# Mutating a minibinder against a winged helix-turn-helix domain

The binder covered a surface formed by an exposed strand edge, an adjacent helix and nearby loops of a winged helix-turn-helix domain-containing protein from Pseudonocardiaceae. None of these binders was made or assayed, and all structures and binding effects were computed.

Target sequence: MTHTVRVHDRPVPLTRKEFELLTLLACHPGDVVGRRQILRQVWDDDDLTRSRTIDTHVNSLRRKLGSSDWVVTVRGVGFRLAEI

Starting binder, 94 residues: MRERRRKKVVLELELTFKVDDNEFTLKITFYREKNGKEVELHLEVTYGGKTHDARIKRDKRPEVSEAIFSLLRNEPSSKTVKELIEALEKISKQ

Computed backbone of the complex, before any changes:
């Protein structure tokens, strides 16, 4: 299985989990995806006490995508994809 | 308007793998106008030498998301590819 991501034609190397997280957010652009749904769909897990793994991956996505505007934190709920 | 073409940040995600000796490619393109009203999600699936594509409206995104993640998480199979293609065809017939 091969996966690639491009931002303005620039390749961005992602891990499998980073790719899956980004794909999930991109499937719901502008909509908040909740932490429980993210854990279930990307990590096959429903234990919210482990949701800090999401934050680690979001931070990595922000750095790799080159802008903090791509992923928005919605406190107490989850994350959404946005753009400038 | 038009000549300044409101800059749209384009995010393109592409994955490729083999399913039952056929190559499967899914391309997801995302962009948004600065005004926030024109968010577009475009999917293109190539499988068995055929291409299926659709622009995904907001009310159809959950169905498409479920089909994509069934493919990504569980087991890539001709069944999950068929489900994704059916979802895309249903959306394009709107």
């Amino acid at each position: 299985m091969t996966h690639t991501v491009r931002v303005h034609d620039r390749p961005v190397p992602l891990t499998r989990k980073e790719f899956e997280l980004l794909t999930l957010l991109a499937c719901h652009p502008g909509d908040v995806v909740g932490r429980r749904q993210i854990l279930r769909q990307v990590w096959d897990d429903d234990d919210l006490t482990r949701s800090r793994t999401i934050d680690t991956h979001v931070n990595s996505l922000r750095r790799k995508l080159g802008s903090s505007d791509w992923v928005v934190t919605v406190r107490g709920v989850g994350f959404r994809l946005a753009e400038i | 308007m038009r000549e300044r073409r409101r800059k749209k940040v384009v995010l393109e995600l592409e994955l490729t793998f083999k399913v039952d000796d056929n190559e499967f490619t899914l391309k997801i393109t995302f962009y948004r106008e600065k005004n926030g009203k024109e968010v577009e999600l475009h999917l293109e699936v190539t499988y068995g030498g055929k291409t299926h594509d659709a622009r995904i409206k907001r009310d159809k995104r959950p169905e498409v998301s479920e089909a994509i993640f069934s493919l990504l998480r569980n087991e890539p199979s001709s069944k999950t590819v068929k489900e994704l293609i059916e979802a895309l065809e249903k959306i394009s017939k709107q």

In the starting model, the binder's first strand paired with target T2, T4, R6 and H8 through backbone hydrogen bonds. Its first helix lay against target E20, T23, L24 and C27 and reached toward Q41 and D44. Each round mutated the best design so far and was compared with it.

## Round 1: R61Y and T80S

Binder R61, in the first helix, packed against target P29 and hydrogen-bonded to its backbone; T80, in the second, had no lasting target contact. The calculation neither favored nor disfavored the pair, and it was dropped. Y61 rested on target H28 and P29, perhaps trading the hydrogen bond for ring packing, while S80 remained uninvolved.

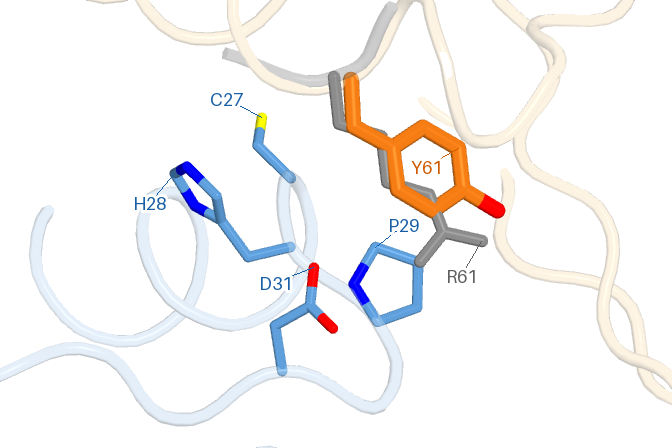
R61Y beside target C27, H28, P29 and D31, with the old side chain gray, the new one orange and target residues blue. Only one of the repeated predictions is pictured each time, with dashes for its possible hydrogen bonds; some don't hold up in repeat predictions, and the text doesn't count them.

## Round 2: L11S

Binder L11, on the first strand, lay against target L22 and W70. The serine variant was expected to be a far weaker binder and was discarded. It could not be placed on the target with confidence. A small polar side chain probably left this hydrophobic patch unfilled.

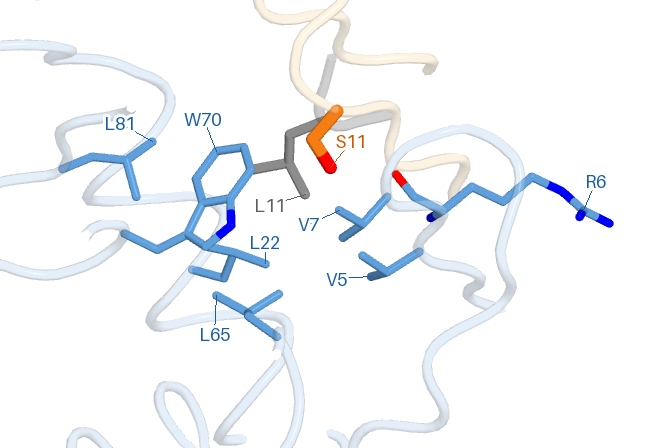
L11S, overlaid on the earlier design's pose, near target V7, L22 and W70.

## Round 3: V10Y

Binder V10 shared a backbone hydrogen bond with target H8. Tyrosine left the modelled interaction about as strong as before, so valine stayed. Y10 leaned on target W70 without the bond to H8, and the new aromatic contact may have offset that loss.

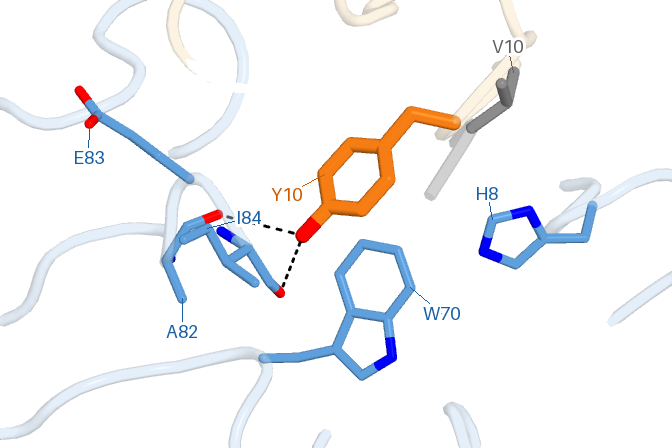
V10Y with target H8, W70 and I84.

## Round 4: I28F and R73K

Binder I28, on the second strand, grazed target T23. R73, in the first helix, formed a salt bridge with target D44 and hydrogen-bonded to the R40 backbone. Predicted binding was essentially unchanged, and neither mutation was kept. F28 packed against T23, while K73 retained the salt bridge and bonded to the backbone of target Q41 and V42. Its approach to the like-charged target K17 may have cancelled any gain.

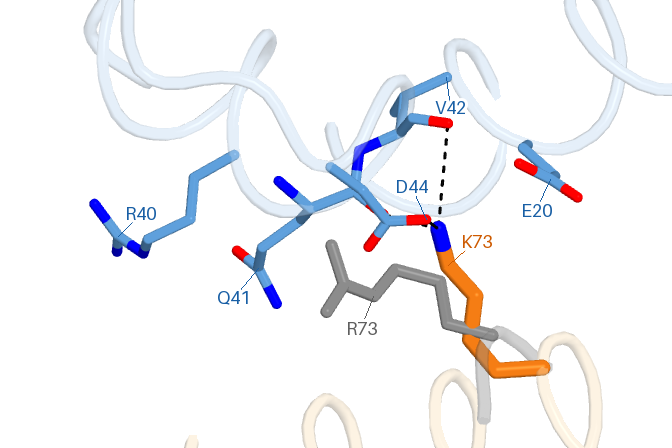
R73K among target R40, Q41, V42 and D44.

## Round 5: Y31E

Binder Y31, on the second strand, had no persistent contact with the target. The calculation was indifferent to glutamate, which was not adopted. E31 made no stable contact either, consistent with a side chain outside the interface.

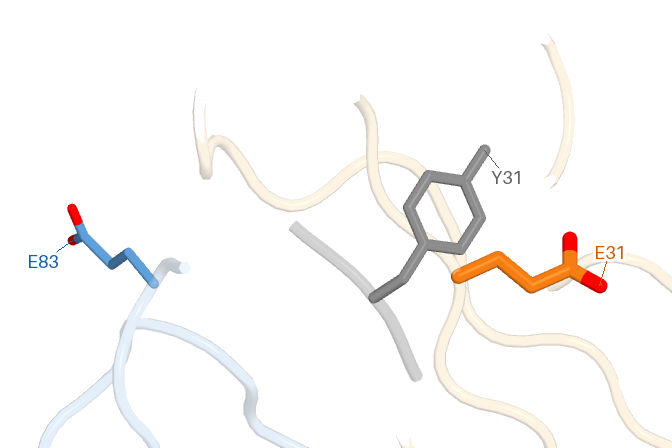
Y31E near target E83.

## Round 6: E14K

Binder E14 paired with target T4 through its backbone. The charge reversal was favored by the calculation, and this variant became the best design so far. K14 kept the same pairing. Elsewhere, binder V10 packed on target H8, E12 packed on target R6, and R32 hydrogen-bonded to the backbone of target I84. The lysine side chain gained no partner, so the cause was unclear, although an indirect electrostatic effect was possible.

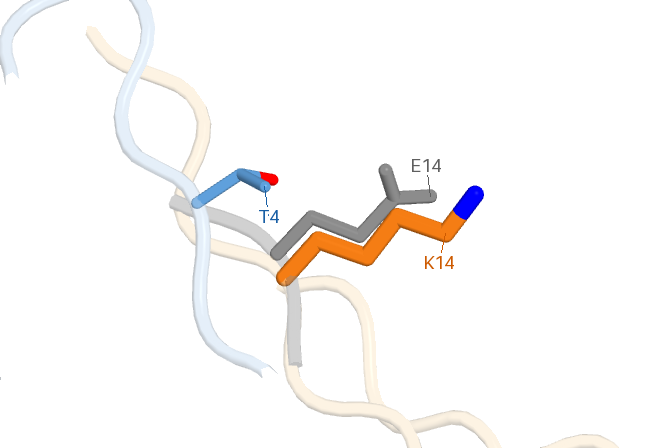
E14K opposite target T4.

## Round 7: L72V

Binder L72, in the first helix, made a backbone hydrogen bond with target R16. With valine the modelled interaction got weaker, and leucine was retained. V72 preserved the bond and touched target F19, E20 and T23, but binder F30 and V39 left target P29, and L41 left target C27. Valine branches close to the backbone and suits helices less well than leucine, which may have altered how this helix sat.

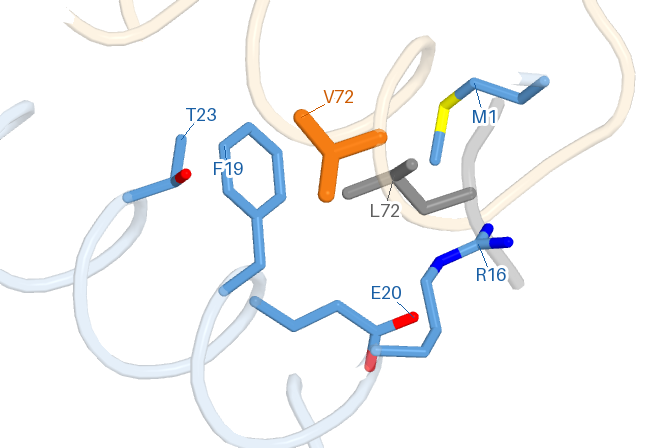
L72V beside target R16, F19, E20 and T23.

## Round 8: L15A

Binder L15, on the first strand, packed against target M1 and F19. The alanine variant was expected to bind about equally well and was not carried forward. A15 still reached both residues, suggesting that a methyl group was enough here.

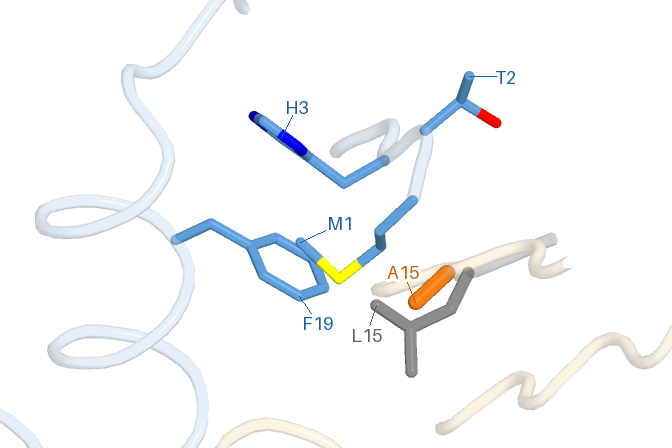
L15A with target M1, H3 and F19.

## Round 9: L11Q and R32Q

Binder L11 contacted target L22, while R32, on the second strand, lay against target E83 and I84 and bonded to the I84 backbone. The calculation strongly disfavored the pair, which was rejected. Q11 turned to target W70, I84 and the A82 backbone, Q32 only brushed E83, and binder V10 lost its pairing with target H8. A polar group at position 11 was a plausible cause, as in round 2, but R32Q could also have contributed.

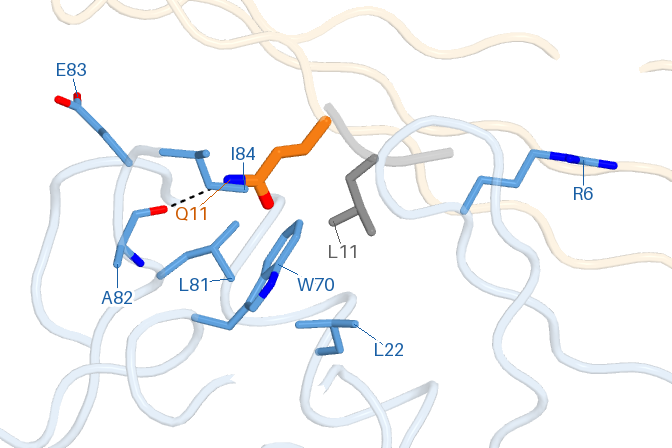
L11Q among target L22, W70, A82 and I84.

## Round 10: S65Q

Binder S65, in the first helix, sat against target C27 and H28 and hydrogen-bonded to H28. Glutamine gave a weaker predicted binder, so serine remained. Q65 touched both residues but bonded to the C27 backbone instead, and binder F30 and V39 lost contact with target P29. The longer side chain may have been awkward in this close approach.

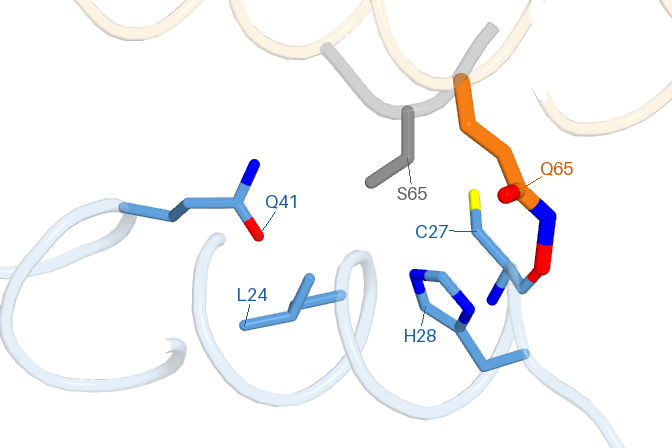
S65Q beside target C27 and H28.

## Round 11: L11Y and L15Q

Both leucines lay on the binder's first strand, L11 against target L22 and L15 against target M1 and F19. The modelled interaction became much weaker, and the pair was discarded. No reliable binding position emerged. Tyrosine may have been too bulky or polar for the L22 patch, although its effect could not be separated from placing glutamine beside F19.

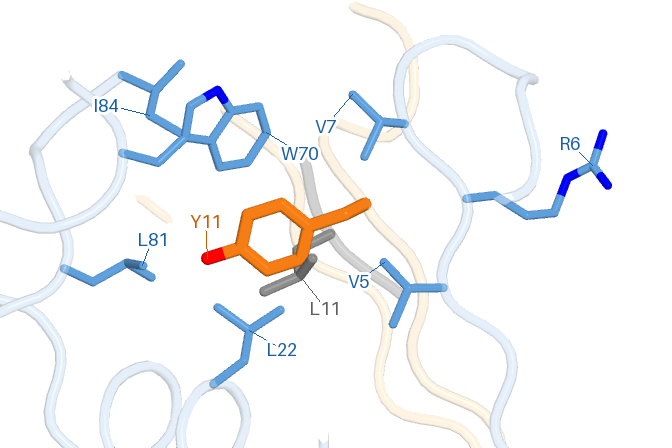
L11Y near target V7, L22 and W70.

## Round 12: E12F and F69R

Binder E12 paired with the backbone of target R6 and also packed against that residue. F69, in the first helix, spanned target E20, T23, L24 and Q41. This combination was disfavored by the calculation and set aside. F12 kept the R6 contacts, whereas R69 retained only Q41. Loss of the ring's broad packing was a likely explanation, though neither mutation was examined alone.

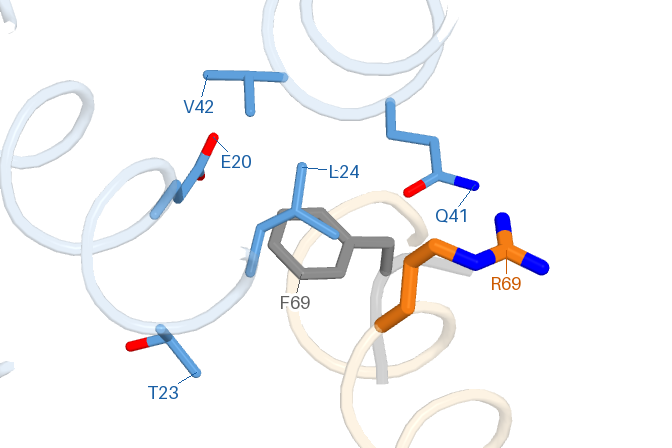
F69R with target E20, T23, L24 and Q41.

## Round 13: V39L and R61Y

Binder V39, on the third strand, touched target P29, and R61 touched target C27 and P29. The double mutant was expected to be a stronger binder and became the best design so far, with K14 retained. L39 packed on target I84 and Y61 on P29. Binder R58 also reached P29, F30 moved to target A26, and L13 gained target V5. These shifts suggested a better overall fit. R61Y had been neutral alongside T80S in round 1, but that background differed, so neither mutation could be credited alone.

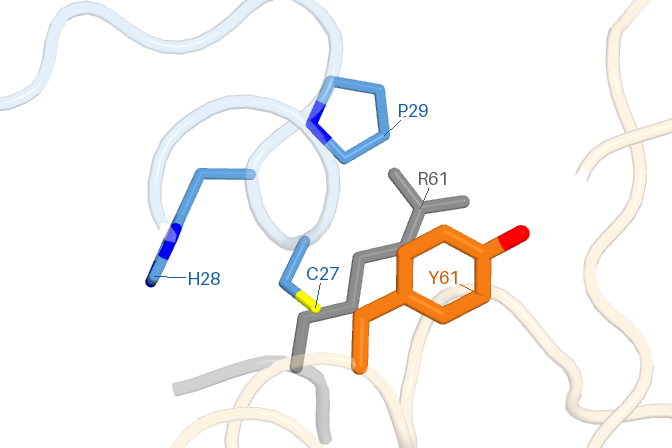
R61Y beside target C27, H28 and P29.

## Round 14: E44R

Binder E44, on the third strand, made no sustained target contact. Reversing its charge had no appreciable effect on predicted binding, and glutamate stayed. R44 was likewise out of reach. Binder I68 lost its contact with target T23, and L72 its bond to target R16, without evident cost.

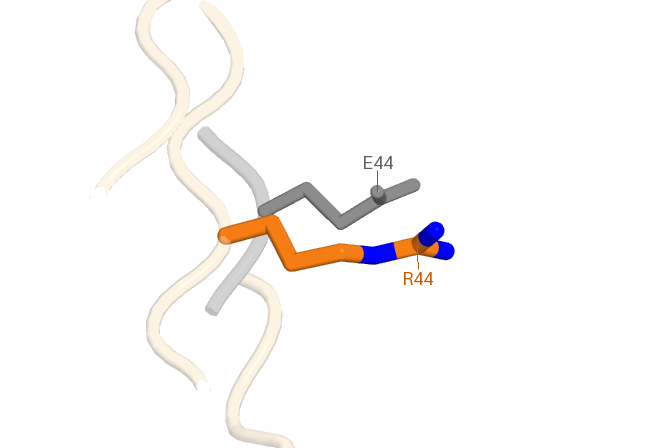
E44R, with no target residue close enough to be drawn.

## Round 15: L72V

In the updated design, binder L72 packed on target E20 as well as bonding to R16. The calculation disfavored valine here too, and it was dropped. V72 kept both contacts and added target F19, while binder I68 left target T23. The repeated outcome fitted valine's poorer suitability for a helix, and showed that an added contact need not help.

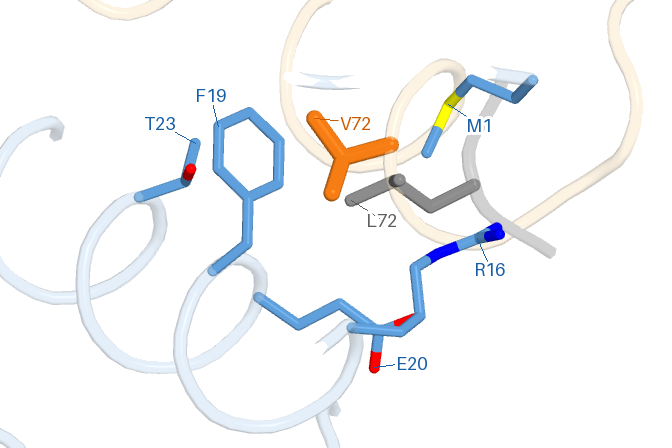
L72V among target R16, F19 and E20.

## Round 16: L13E and F69L

Binder L13, on the first strand, nestled among target V5, F19, L22 and T23, while F69 covered target E20, T23, L24 and Q41. Together the mutations weakened the modelled interaction and were not kept. E13 hydrogen-bonded to T23 but lost L22, and L69 no longer reached T23. A carboxylate in hydrophobic surroundings, the smaller side chain at position 69, or both could have been responsible.

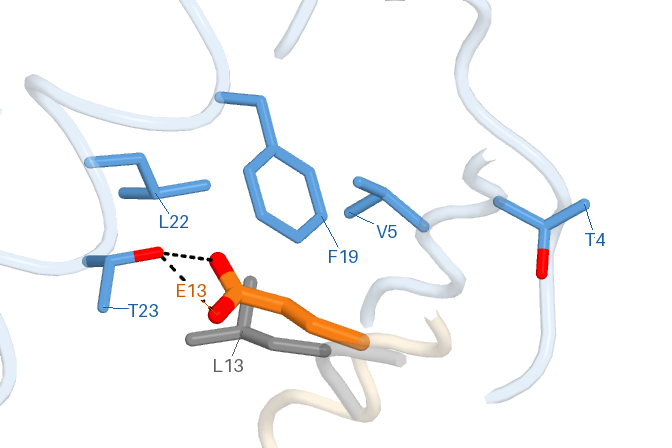
L13E with target V5, F19, L22 and T23.

## Round 17: V9L

Binder V9, on the first strand, made only glancing contact with target H8. The leucine variant was expected to be a weaker binder, so valine was kept. L9 gained a backbone hydrogen bond to H8, and binder I68 lost target T23. These contacts did not explain the result; valine's greater preference for strands might have mattered.

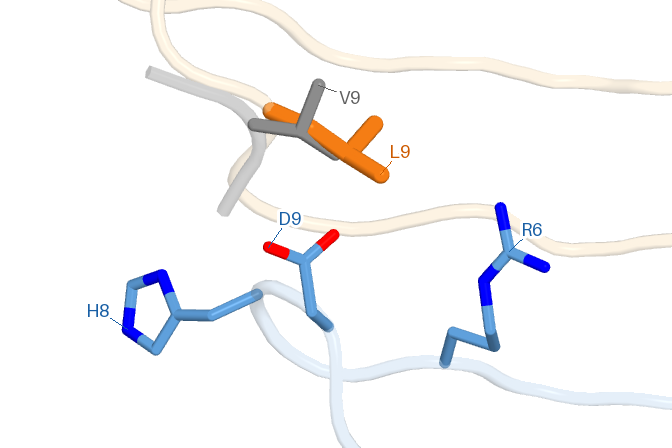
V9L near target R6, H8 and D9.

## Round 18: L15W

Binder L15 still rested on target M1 and F19. Tryptophan was disfavored by the calculation and was not adopted. W15 kept both contacts and extended to target T23, which binder I68 no longer touched. Since alanine had been tolerated, the large ring probably crowded a site that needed little bulk.

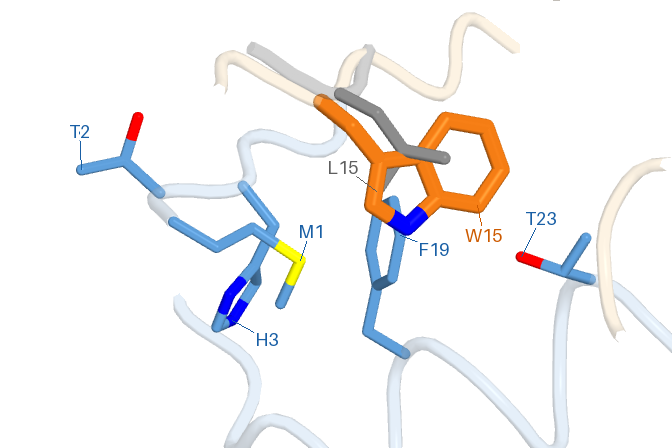
L15W beside target M1, F19 and T23.

## The final design

The best design overall came from round 13 and carried E14K, V39L and R61Y. It was expected to be a much stronger binder than the starting design, and its interface was modelled with confidence.

Final sequence: MRERRRKKVVLELKLTFKVDDNEFTLKITFYREKNGKELELHLEVTYGGKTHDARIKRDKYPEVSEAIFSLLRNEPSSKTVKELIEALEKISKQ

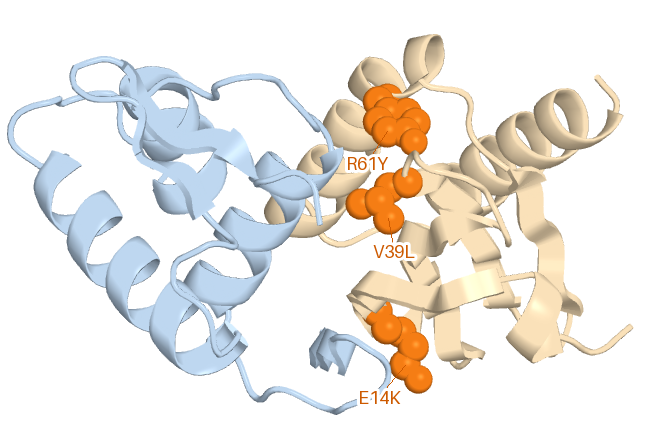
The final complex, with the target pale blue, the binder pale orange and side chains that differ from the start as orange spheres.

## What the predictions favored on this target

The predictions favored a strand whose backbone, at binder positions 10, 12, 14 and 16, paired with target H8, R6, T4 and T2. Lysine was preferred to glutamate at position 14. The intervening side chains were hydrophobic. Leucine at 11, against target L22, had the strongest support: every variant replacing it was predicted to bind far more weakly. Leucine at 13, among target V5, F19, L22 and T23, also seemed preferable, though it was changed only in a pair. Position 15 accepted leucine or alanine, and position 9 preferred valine to leucine.

On the binder helix, the predictions favored small S65 against target C27, leucine at 72 beside target R16 and E20, and probably aromatic F69 across target E20, T23, L24 and Q41. Position 73 faced target D44 and accommodated arginine or, alongside I28F, lysine. Binder L39 on target I84 and Y61 on target P29 were favored together.

The calculations argued against polar side chains at binder position 11 and probably 13, large ones such as tryptophan at 15 or glutamine at 65, and valine at 72. Charge changes at the noncontacting positions 31 and 44 offered no predicted benefit.